# Fitting a helical minibinder to a bacterial pyrophosphokinase

A protein surface that mixes hydrophobic side chains, charges and exposed backbone poses a chemical problem: a binder must cover the oily parts without stranding polar groups away from water. Here that surface lies across helices and strands of bacterial 2-amino-4-hydroxy-6-hydroxymethyldihydropteridine pyrophosphokinase, an enzyme of folate synthesis.

Target sequence: MKLQIRAYIGLGTNLGNRIENCIKALGLLSAHPEIEVLRCSQWYETEPVDINTSQWFINAVAEIITGLGPEDLVSNLLAIEKAMGRDRLGTKDRPIDLDLLFMEGVLIRTSNHQITKSPNHQIHIPHPRLSTRRFVLVPWAELAPDLLLAPWGKTVSELLAGLSEDSPEVRKLNHQETQDGY

Starting 70-residue minibinder: SILEALKKERKFLKKILKEIPKIFNKLLEENKGDIEKQHELLNHQFETFSVFKQQLREVEALIEEEEKKQ

The predicted pose of the binder on its target:
């Protein structure tokens, strides 16, 4: 009997049809025989840091259950990103970013703190940079506000509450603000 | 035979799993601009995948068991 492990996946997109990109990525994720997507947060818009870049990001968090280990899961996320055109000659804007935020019962630390999605590189779980960002914590707190993140000794909602008010704006996307279909 | 029936059911379930994204993509496109309805449809897709994936896992386990009898 294979253990089923709860995990959280961050989604981000700022290229083309942003909501369609998220929906497509979730469909590809759900199609994997060892992955069940349980929930996805609402869509959130995040203000870009660089005013000379493309449209605002849409961010969301998905809750999944999987029989995959962390390396195999990351490899599948990379495969989805590639299938949707991520590795096209180092463009700044990408159709979809998929990031492994957390796996239940898994804590991975290395002497090399560089985060990579390569199957041959070290993986940090929970994700050390994204797990403290407002654009991750807001949708994550919608799904799992009481999830304890051991490296910080705080729940998702506690980390979110501790962020500075000067963080980039994150707002829930709704149809009244997306008149041209997103 | 039992094994042949199980393999036929496996093939049928795999075909259904391939059709699910096509059906839901059409429904999602028909509801473009309605974020709440699209989110509801997305959750329905997750549930539909889960039901048929579980059935496929059960059938594959039975096939493996039946093949060990050979």
């Amino acid at each position: 009997m294979k253990l089923q492990i709860r995990a959280y996946i961050g989604l981000g997109t700022n290229l083309g049809n942003r909501i369609e990109n998220c929906i497509k990525a979730l469909g590809l994720l759900s199609a994997h025989p060892e992955i069940e997507v349980l929930r996805c947060s609402q869509w959130y818009e995040t203000e870009p840091v660089d005013i000379n870049t493309s449209q605002w990001f849409i961010n969301a968090v998905a809750e999944i259950i999987t029989g995959l280990g962390p390396e195999d899961l990351v490899s599948n996320l990379l495969a989805i990103e590639k299938a949707m055109g991520r590795d096209r000659l180092g463009t700044k804007d990408r159709p979809i970013d998929l990031d492994l935020l957390f796996m239940e019962g898994v804590l991975i630390r290395t002497s090399n703190h560089q985060i990579t999605k390569s199957p041959n590189h070290q993986i940090h779980i929970p994700h050390p940079r994204l797990s403290t960002r407002r654009f991750v914590l807001v949708p994550w707190a919608e799904l799992a506000p009481d999830l304890l993140l051991a490296p910080w000794g705080k729940t998702v909602s506690e980390l979110l509450a501790g962020l500075s008010e000067d963080s980039p704006e994150v707002r829930k996307l709704n149809h009244q603000e997306t008149q041209d279909g997103y | 035979s039992i094994l042949e029936a199980l393999k036929k059911e496996r093939k049928f379930l795999k075909k259904i799993l391939k059709e699910i994204p096509k059906i839901f993509n059409k429904l999602l496109e028909e509801n473009k601009g309605d974020i709440e309805k699209q989110h509801e449809l997305l959750n329905h897709q997750f549930e539909t995948f889960s039901v048929f994936k579980q059935q496929l896992r059960e059938v594959e386990a039975l096939i493996e068991e039946e093949e060990k009898k050979q």

The binder meets the target mainly through its second helix. Each mutant is made from, and compared with, the working design, meaning the best so far, and its swaps are kept only if it improves on that design. All structures and binding effects are model predictions, so experiments might show something different.

## Glu29 to Lys and Phe46 to Val

Swapping Glu29 to Lys and Phe46 to Val is predicted to weaken binding greatly. Binder Glu29 starts near the like charge of target Glu20, while Phe46 rests against target Leu26 and Val37. Lysine could relieve repulsion and valine could leave a gap, but the mutant has no reliable placement and this comparison cannot separate the two.

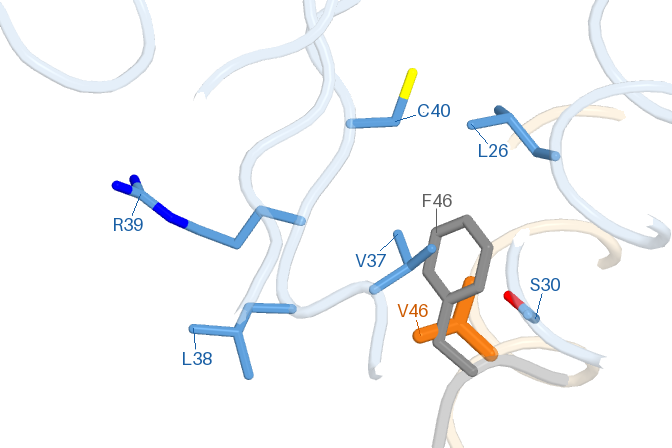
Phe46 to Val, with the old side chain gray, the new one orange, and target residues including Leu26 and Val37 blue. Here and below, any dashes link polar atoms that lie close in one sampled model; the text goes by what most predictions agree on, which may be fewer bonds.

## Phe46 to Arg

Phe46 to Arg scores far below the working design. The ring that covers target Leu26 and Val37 gives way to a flexible, charged side chain, and the binding geometry becomes uncertain. Burying a charge against these hydrophobic residues is probably costly.

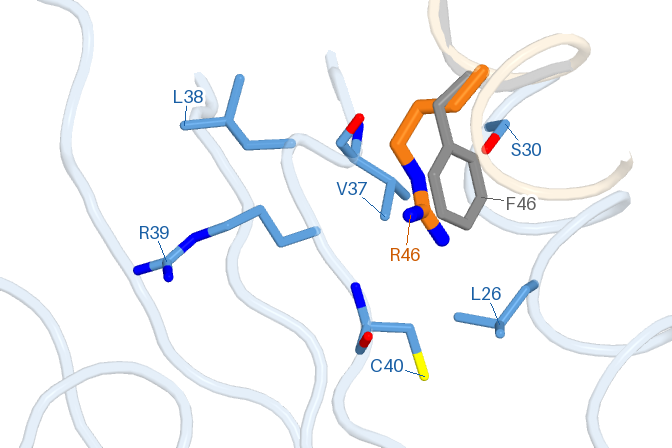
Phe46 to Arg, overlaid on the earlier pose beside target Leu26 and Val37.

## Arg57 to Tyr

Arg57 to Tyr is expected to enhance affinity greatly, and this mutant becomes the working design. Arginine forms a salt bridge with target Glu36, whereas tyrosine only grazes target Met1. Binder Lys53 also loses a hydrogen bond to the backbone of target Ile35. These contacts do not explain the gain.

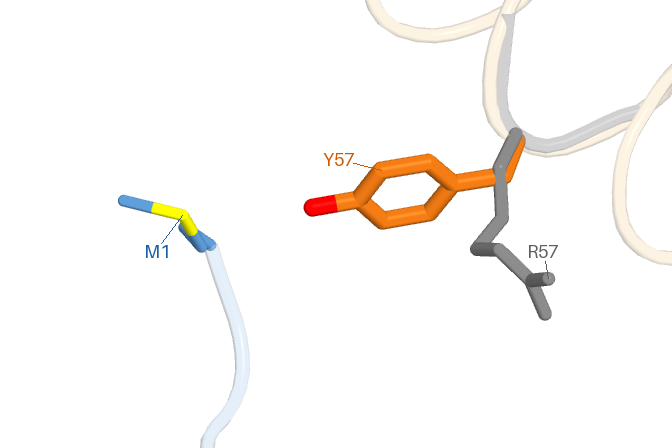
Arg57 to Tyr near target Met1, with the old binder overlaid on the new pose.

## Pro21 to Ala

Pro21 to Ala is predicted to be tolerated, with no clear gain, so proline stays. In the first helix, proline makes no steady target contact, while alanine meets target Ala31 as the binder shifts. Binder Lys53 gains hydrogen bonds to the target backbone, but Phe46 leaves target Leu38. The changes may offset one another.

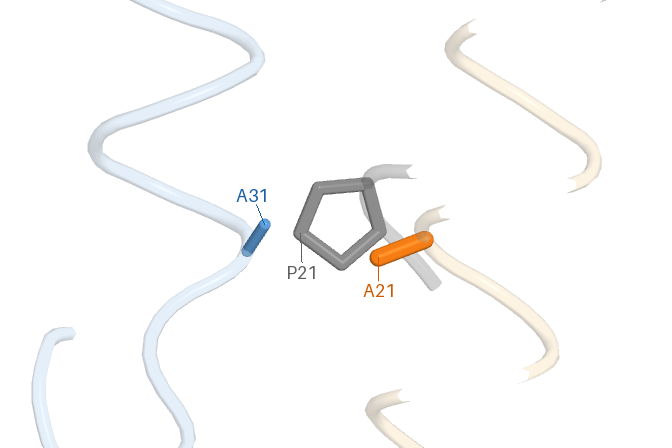
Pro21 to Ala beside target Ala31, with the old binder overlaid on the new pose.

## Ile35 to Asp and Asn43 to Gln

Together, Ile35 to Asp and Asn43 to Gln are predicted to be severely damaging. Binder Ile35 lies against target Ile19 and Leu173, and Asn43 hydrogen-bonds to the backbone of target Cys40. The mutant cannot be placed with confidence. A charge among hydrophobic neighbors, an overlong amide, or both could be responsible.

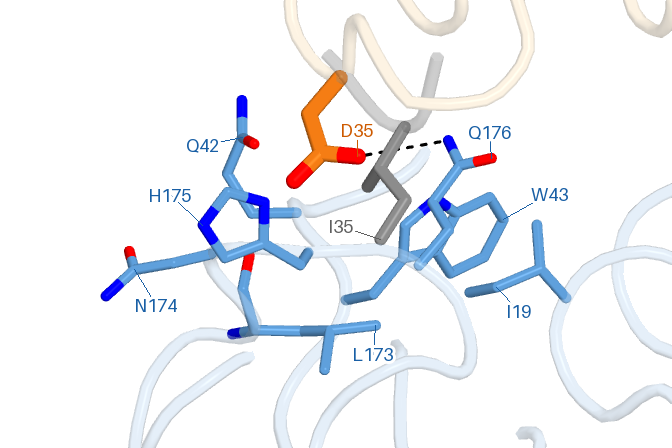
Ile35 to Asp among target Ile19, Trp43 and Leu173.

## His39 to Trp

The His39 to Trp mutant is predicted to bind worse. Histidine hydrogen-bonds to the backbone of target Cys40, Ser41 and Gln42. Tryptophan instead leans on target Ile23, Leu26, Cys40 and Trp43, and the binder shifts, losing the bond from its Asn43 to target Cys40. The new packing apparently fails to repay the lost polar contacts.

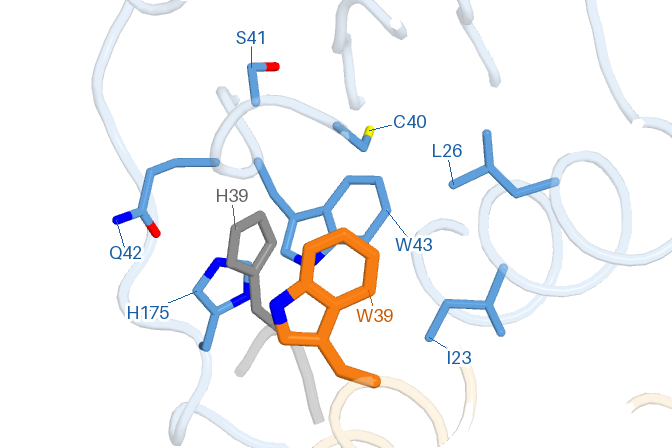
His39 to Trp with target Ile23, Leu26 and Cys40 through Trp43.

## Phe46 to Tyr

Phe46 to Tyr is expected to reduce affinity sharply. Phenylalanine sits among target Leu26, Val37, Leu38 and Arg39, and adding just a hydroxyl leaves no dependable model of the complex. The pocket may lack either room or a hydrogen-bond partner for that group.

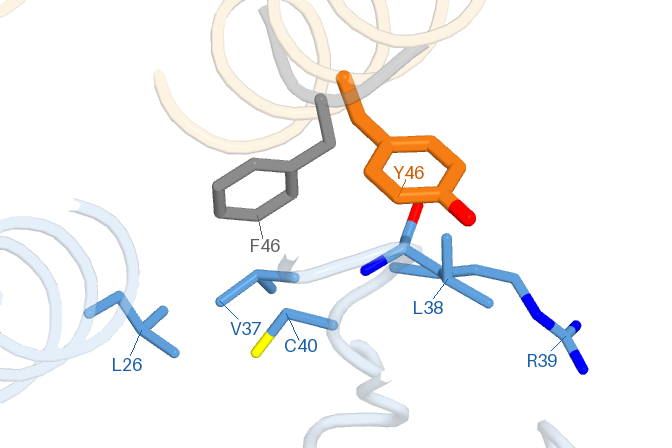
Phe46 to Tyr, overlaid on the earlier pose among target Leu26 and Val37 through Cys40.

## Ser50 to Glu

A large loss of binding is predicted for Ser50 to Glu. Serine hydrogen-bonds to target Glu36, whereas the mutant finds no convincing position. Glutamate would bring a longer, negative side chain toward that carboxylate, so repulsion and crowding are plausible causes.

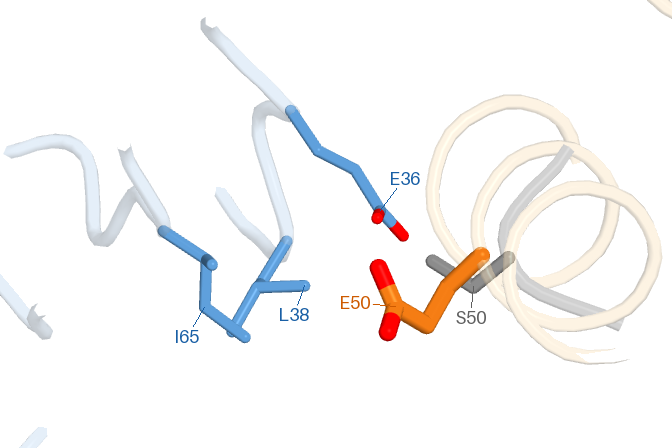
Ser50 to Glu, overlaid on the earlier pose near target Glu36, Leu38 and Ile65.

## Leu28 to Glu and Glu36 to Asn

The mutant combining Leu28 to Glu and Glu36 to Asn scores below the working design. Binder position 28 only brushes target Ile23 before and after, while position 36 goes from resting on target Asn174 to scarcely reaching it. Looser packing or the new charge near target Ile23 may contribute.

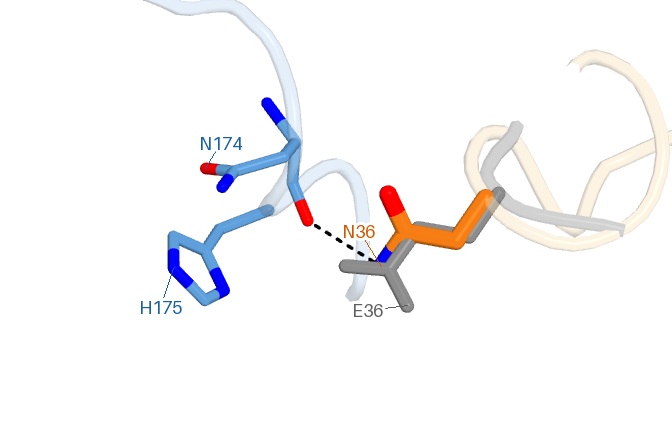
Binder Glu36 to Asn beside target Asn174 and His175.

## Leu28 to Tyr

Leu28 to Tyr scores about level with the working design and is not kept. Tyrosine covers target Ile23 more fully than leucine does, but binder His39 and Asn43 lose hydrogen bonds, and Glu29 approaches target Glu20. Better local packing seems to be paid for elsewhere.

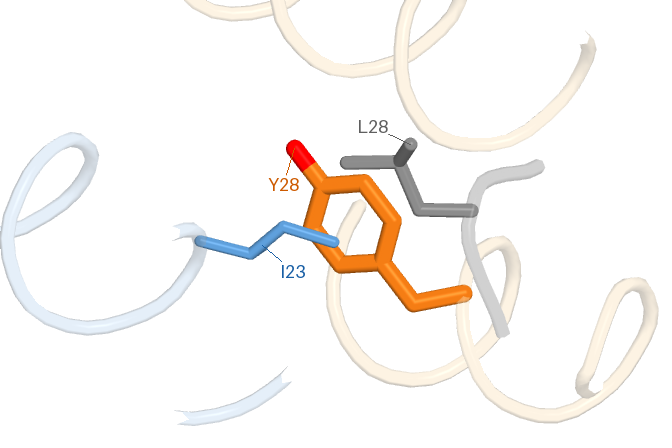
Leu28 to Tyr beside target Ile23.

## Ile35 to Ser and His39 to Trp

Pairing Ile35 to Ser with His39 to Trp is predicted to leave binding about unchanged, and neither swap is kept. Serine retains contact with target Ile19, gives up Leu173 and adds a backbone hydrogen bond with target Trp43. Tryptophan now preserves histidine's bonds to the backbone of target Cys40 and Ser41. Since His39 to Trp alone fares worse, the smaller neighbor may help accommodate the larger ring.

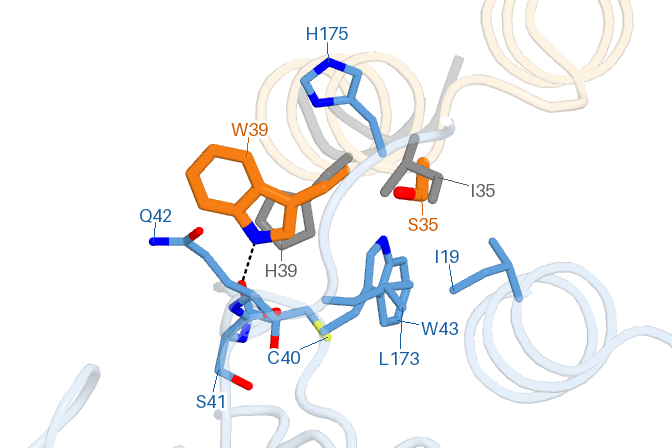
Ile35 to Ser and His39 to Trp with target Ile19 and Cys40 through Trp43.

## Tyr57 to Lys

Tyr57 to Lys is predicted to weaken binding greatly. A glancing contact with target Met1 becomes an equally faint one with target Gln4. Binder Phe46 loses contact with target Leu38, and Glu29 nears target Glu20, but these small changes hardly account for so large an effect.

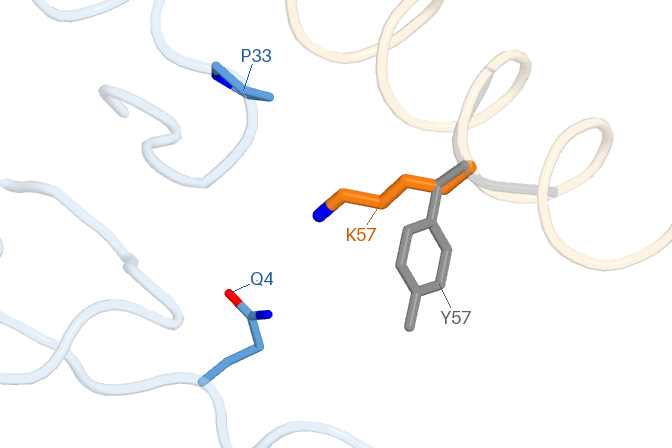
Tyr57 to Lys near target Gln4 and Pro33, with the old binder overlaid on the new pose.

## Phe46 to Val

On its own, Phe46 to Val is predicted to be severely damaging. Valine is probably too short to fill the ring's place between target Leu26 and the strand from Val37 to Arg39, and no trustworthy pose emerges. This swap could therefore suffice to explain the first mutant, though Glu29 to Lys remains untested alone.

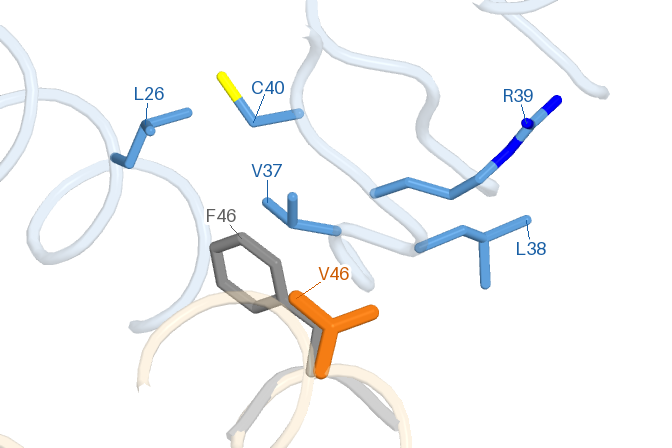
Phe46 to Val, overlaid on the earlier pose among target Leu26 and Val37 through Cys40.

## His39 to Ser

With His39 to Ser, the design is predicted to bind far worse. Histidine's hydrogen bonds and packing along target Cys40 through Trp43 give way to a slight touch on target Ile23. The binder shifts, and its Leu42 parts from target Trp43. Serine is polar but probably lacks the reach and bulk to hold this stretch.

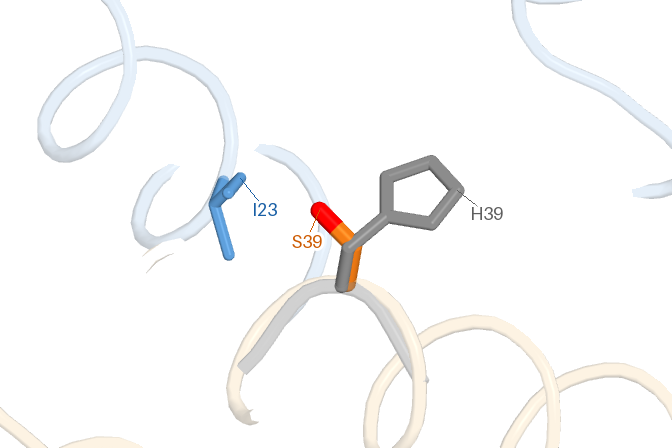
His39 to Ser near target Ile23, with the old binder overlaid on the new pose.

## Phe49 to Gln and Tyr57 to Arg

Phe49 to Gln with Tyr57 to Arg is predicted to strengthen binding, and both enter the working design. Position 49 trades a light contact with target Glu36 for one with target Ser30. Arg57 meets target Gln4 and restores the salt bridge to target Glu36, while binder Lys53 gains bonds to the backbone of target Ser30 and Ile35.

This mutant differs from the start only by Gln49, so that swap is favorable when Arg57 is present, perhaps because an amide suits this polar edge. Whether arginine or tyrosine is the better companion for Gln49 is untested.

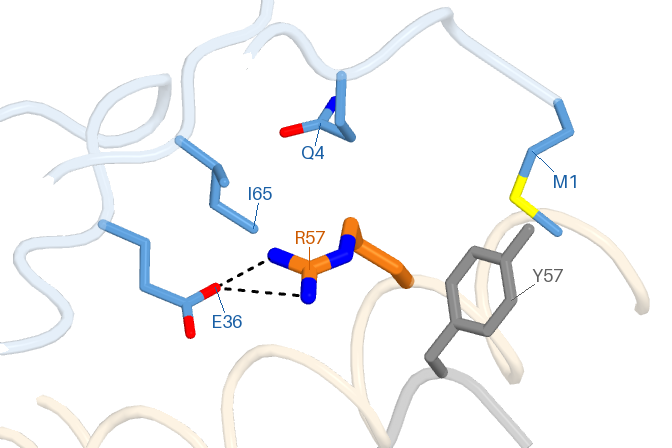
Tyr57 to Arg with target Met1, Gln4 and Glu36.

## Leu42 to Ser and Arg57 to Glu

Combining Leu42 to Ser and Arg57 to Glu is expected to reduce affinity greatly. Leucine lies against target Ile23 and Trp43, and arginine pairs with target Glu36. The mutant's placement is uncertain. It both removes hydrophobic surface and reverses a complementary charge, and either could matter.

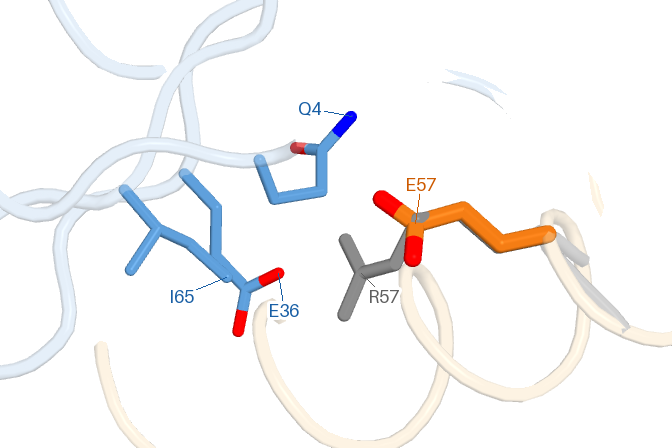
Arg57 to Glu, overlaid on the earlier pose near target Gln4, Glu36 and Ile65.

## Asn43 to Trp

Asn43 to Trp is predicted to be advantageous and joins the working design. Asparagine's hydrogen bond to the backbone of target Cys40 is replaced by a ring lying across target Leu38 and Arg39. The binder shifts: its Pro21 reaches target Ala31, its Gly33 and Ile35 engage target Glu20, and its His39 loses the bond to target Cys40. Broader coverage of the strand plausibly helps outweigh the lost bonds.

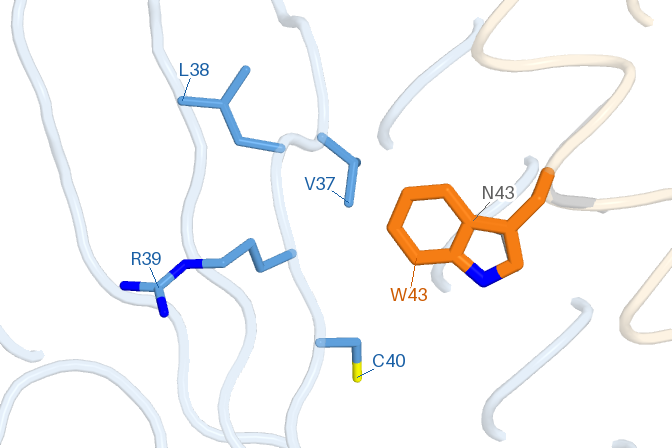
Asn43 to Trp beside target Val37 through Cys40, with the old binder overlaid on the new pose.

## Glu36 to Leu and Phe46 to Asn

Glu36 to Leu with Phe46 to Asn scores far below the working design. Binder Glu36 makes a backbone hydrogen bond with target Gln179, and Phe46 nestles against target Leu26, Ser30 and Val37. The mutant yields no reliable complex. Losing the ring is the likelier cause, given the other swaps at 46, but it is not isolated here.

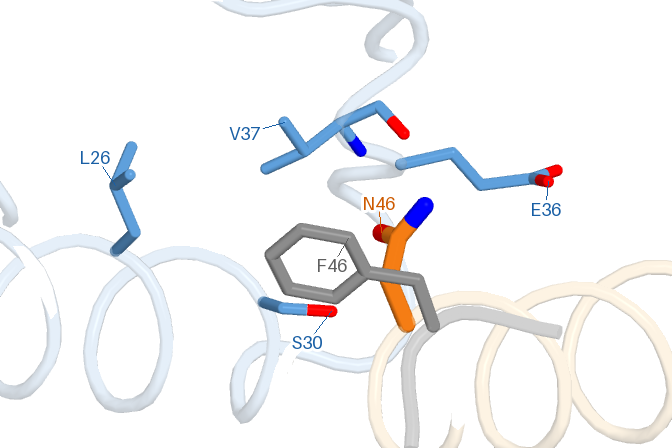
Phe46 to Asn, overlaid on the earlier pose near target Leu26, Ser30 and Val37.

## The design with Asn43 to Trp and Phe49 to Gln

The best design overall differs from the start by Asn43 to Trp and Phe49 to Gln. It is predicted to bind far better than the start, through a confidently modelled interface.

Final sequence: SILEALKKERKFLKKILKEIPKIFNKLLEENKGDIEKQHELLWHQFETQSVFKQQLREVEALIEEEEKKQ

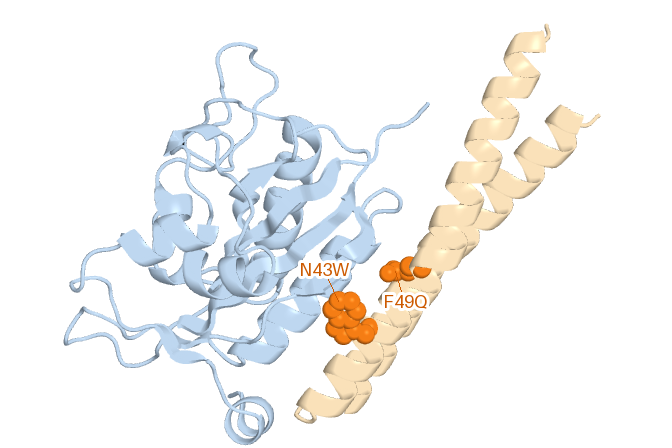
The whole final complex, with the target pale blue, the binder pale orange and side chains that differ from the start as orange spheres.

## What this target wants from a binder

The predictions favor a hydrophobic center on the binder's second helix. Phe46 sits against target Leu26 and Val37, flanked by Leu42 on target Ile23 and Leu26 and by binder Trp43 across target Leu38 and Arg39. Binder Ile35 extends the packing to target Ile19.

Farther along the helix, they favor polar partners: Gln49 for target Ser30, Lys53 for the exposed target backbone, and Ser50 and Arg57 for target Glu36. Context matters, since tyrosine scores far above arginine and lysine at 57 when Phe49 is present. At binder position 39, histidine is preferred to serine or to tryptophan alone, although it has no steady contact in the final pose.

The predictions argue against making position 46 smaller, charged or even slightly more polar, against shrinking His39 to serine, and against pointing an acidic side chain at target Glu36.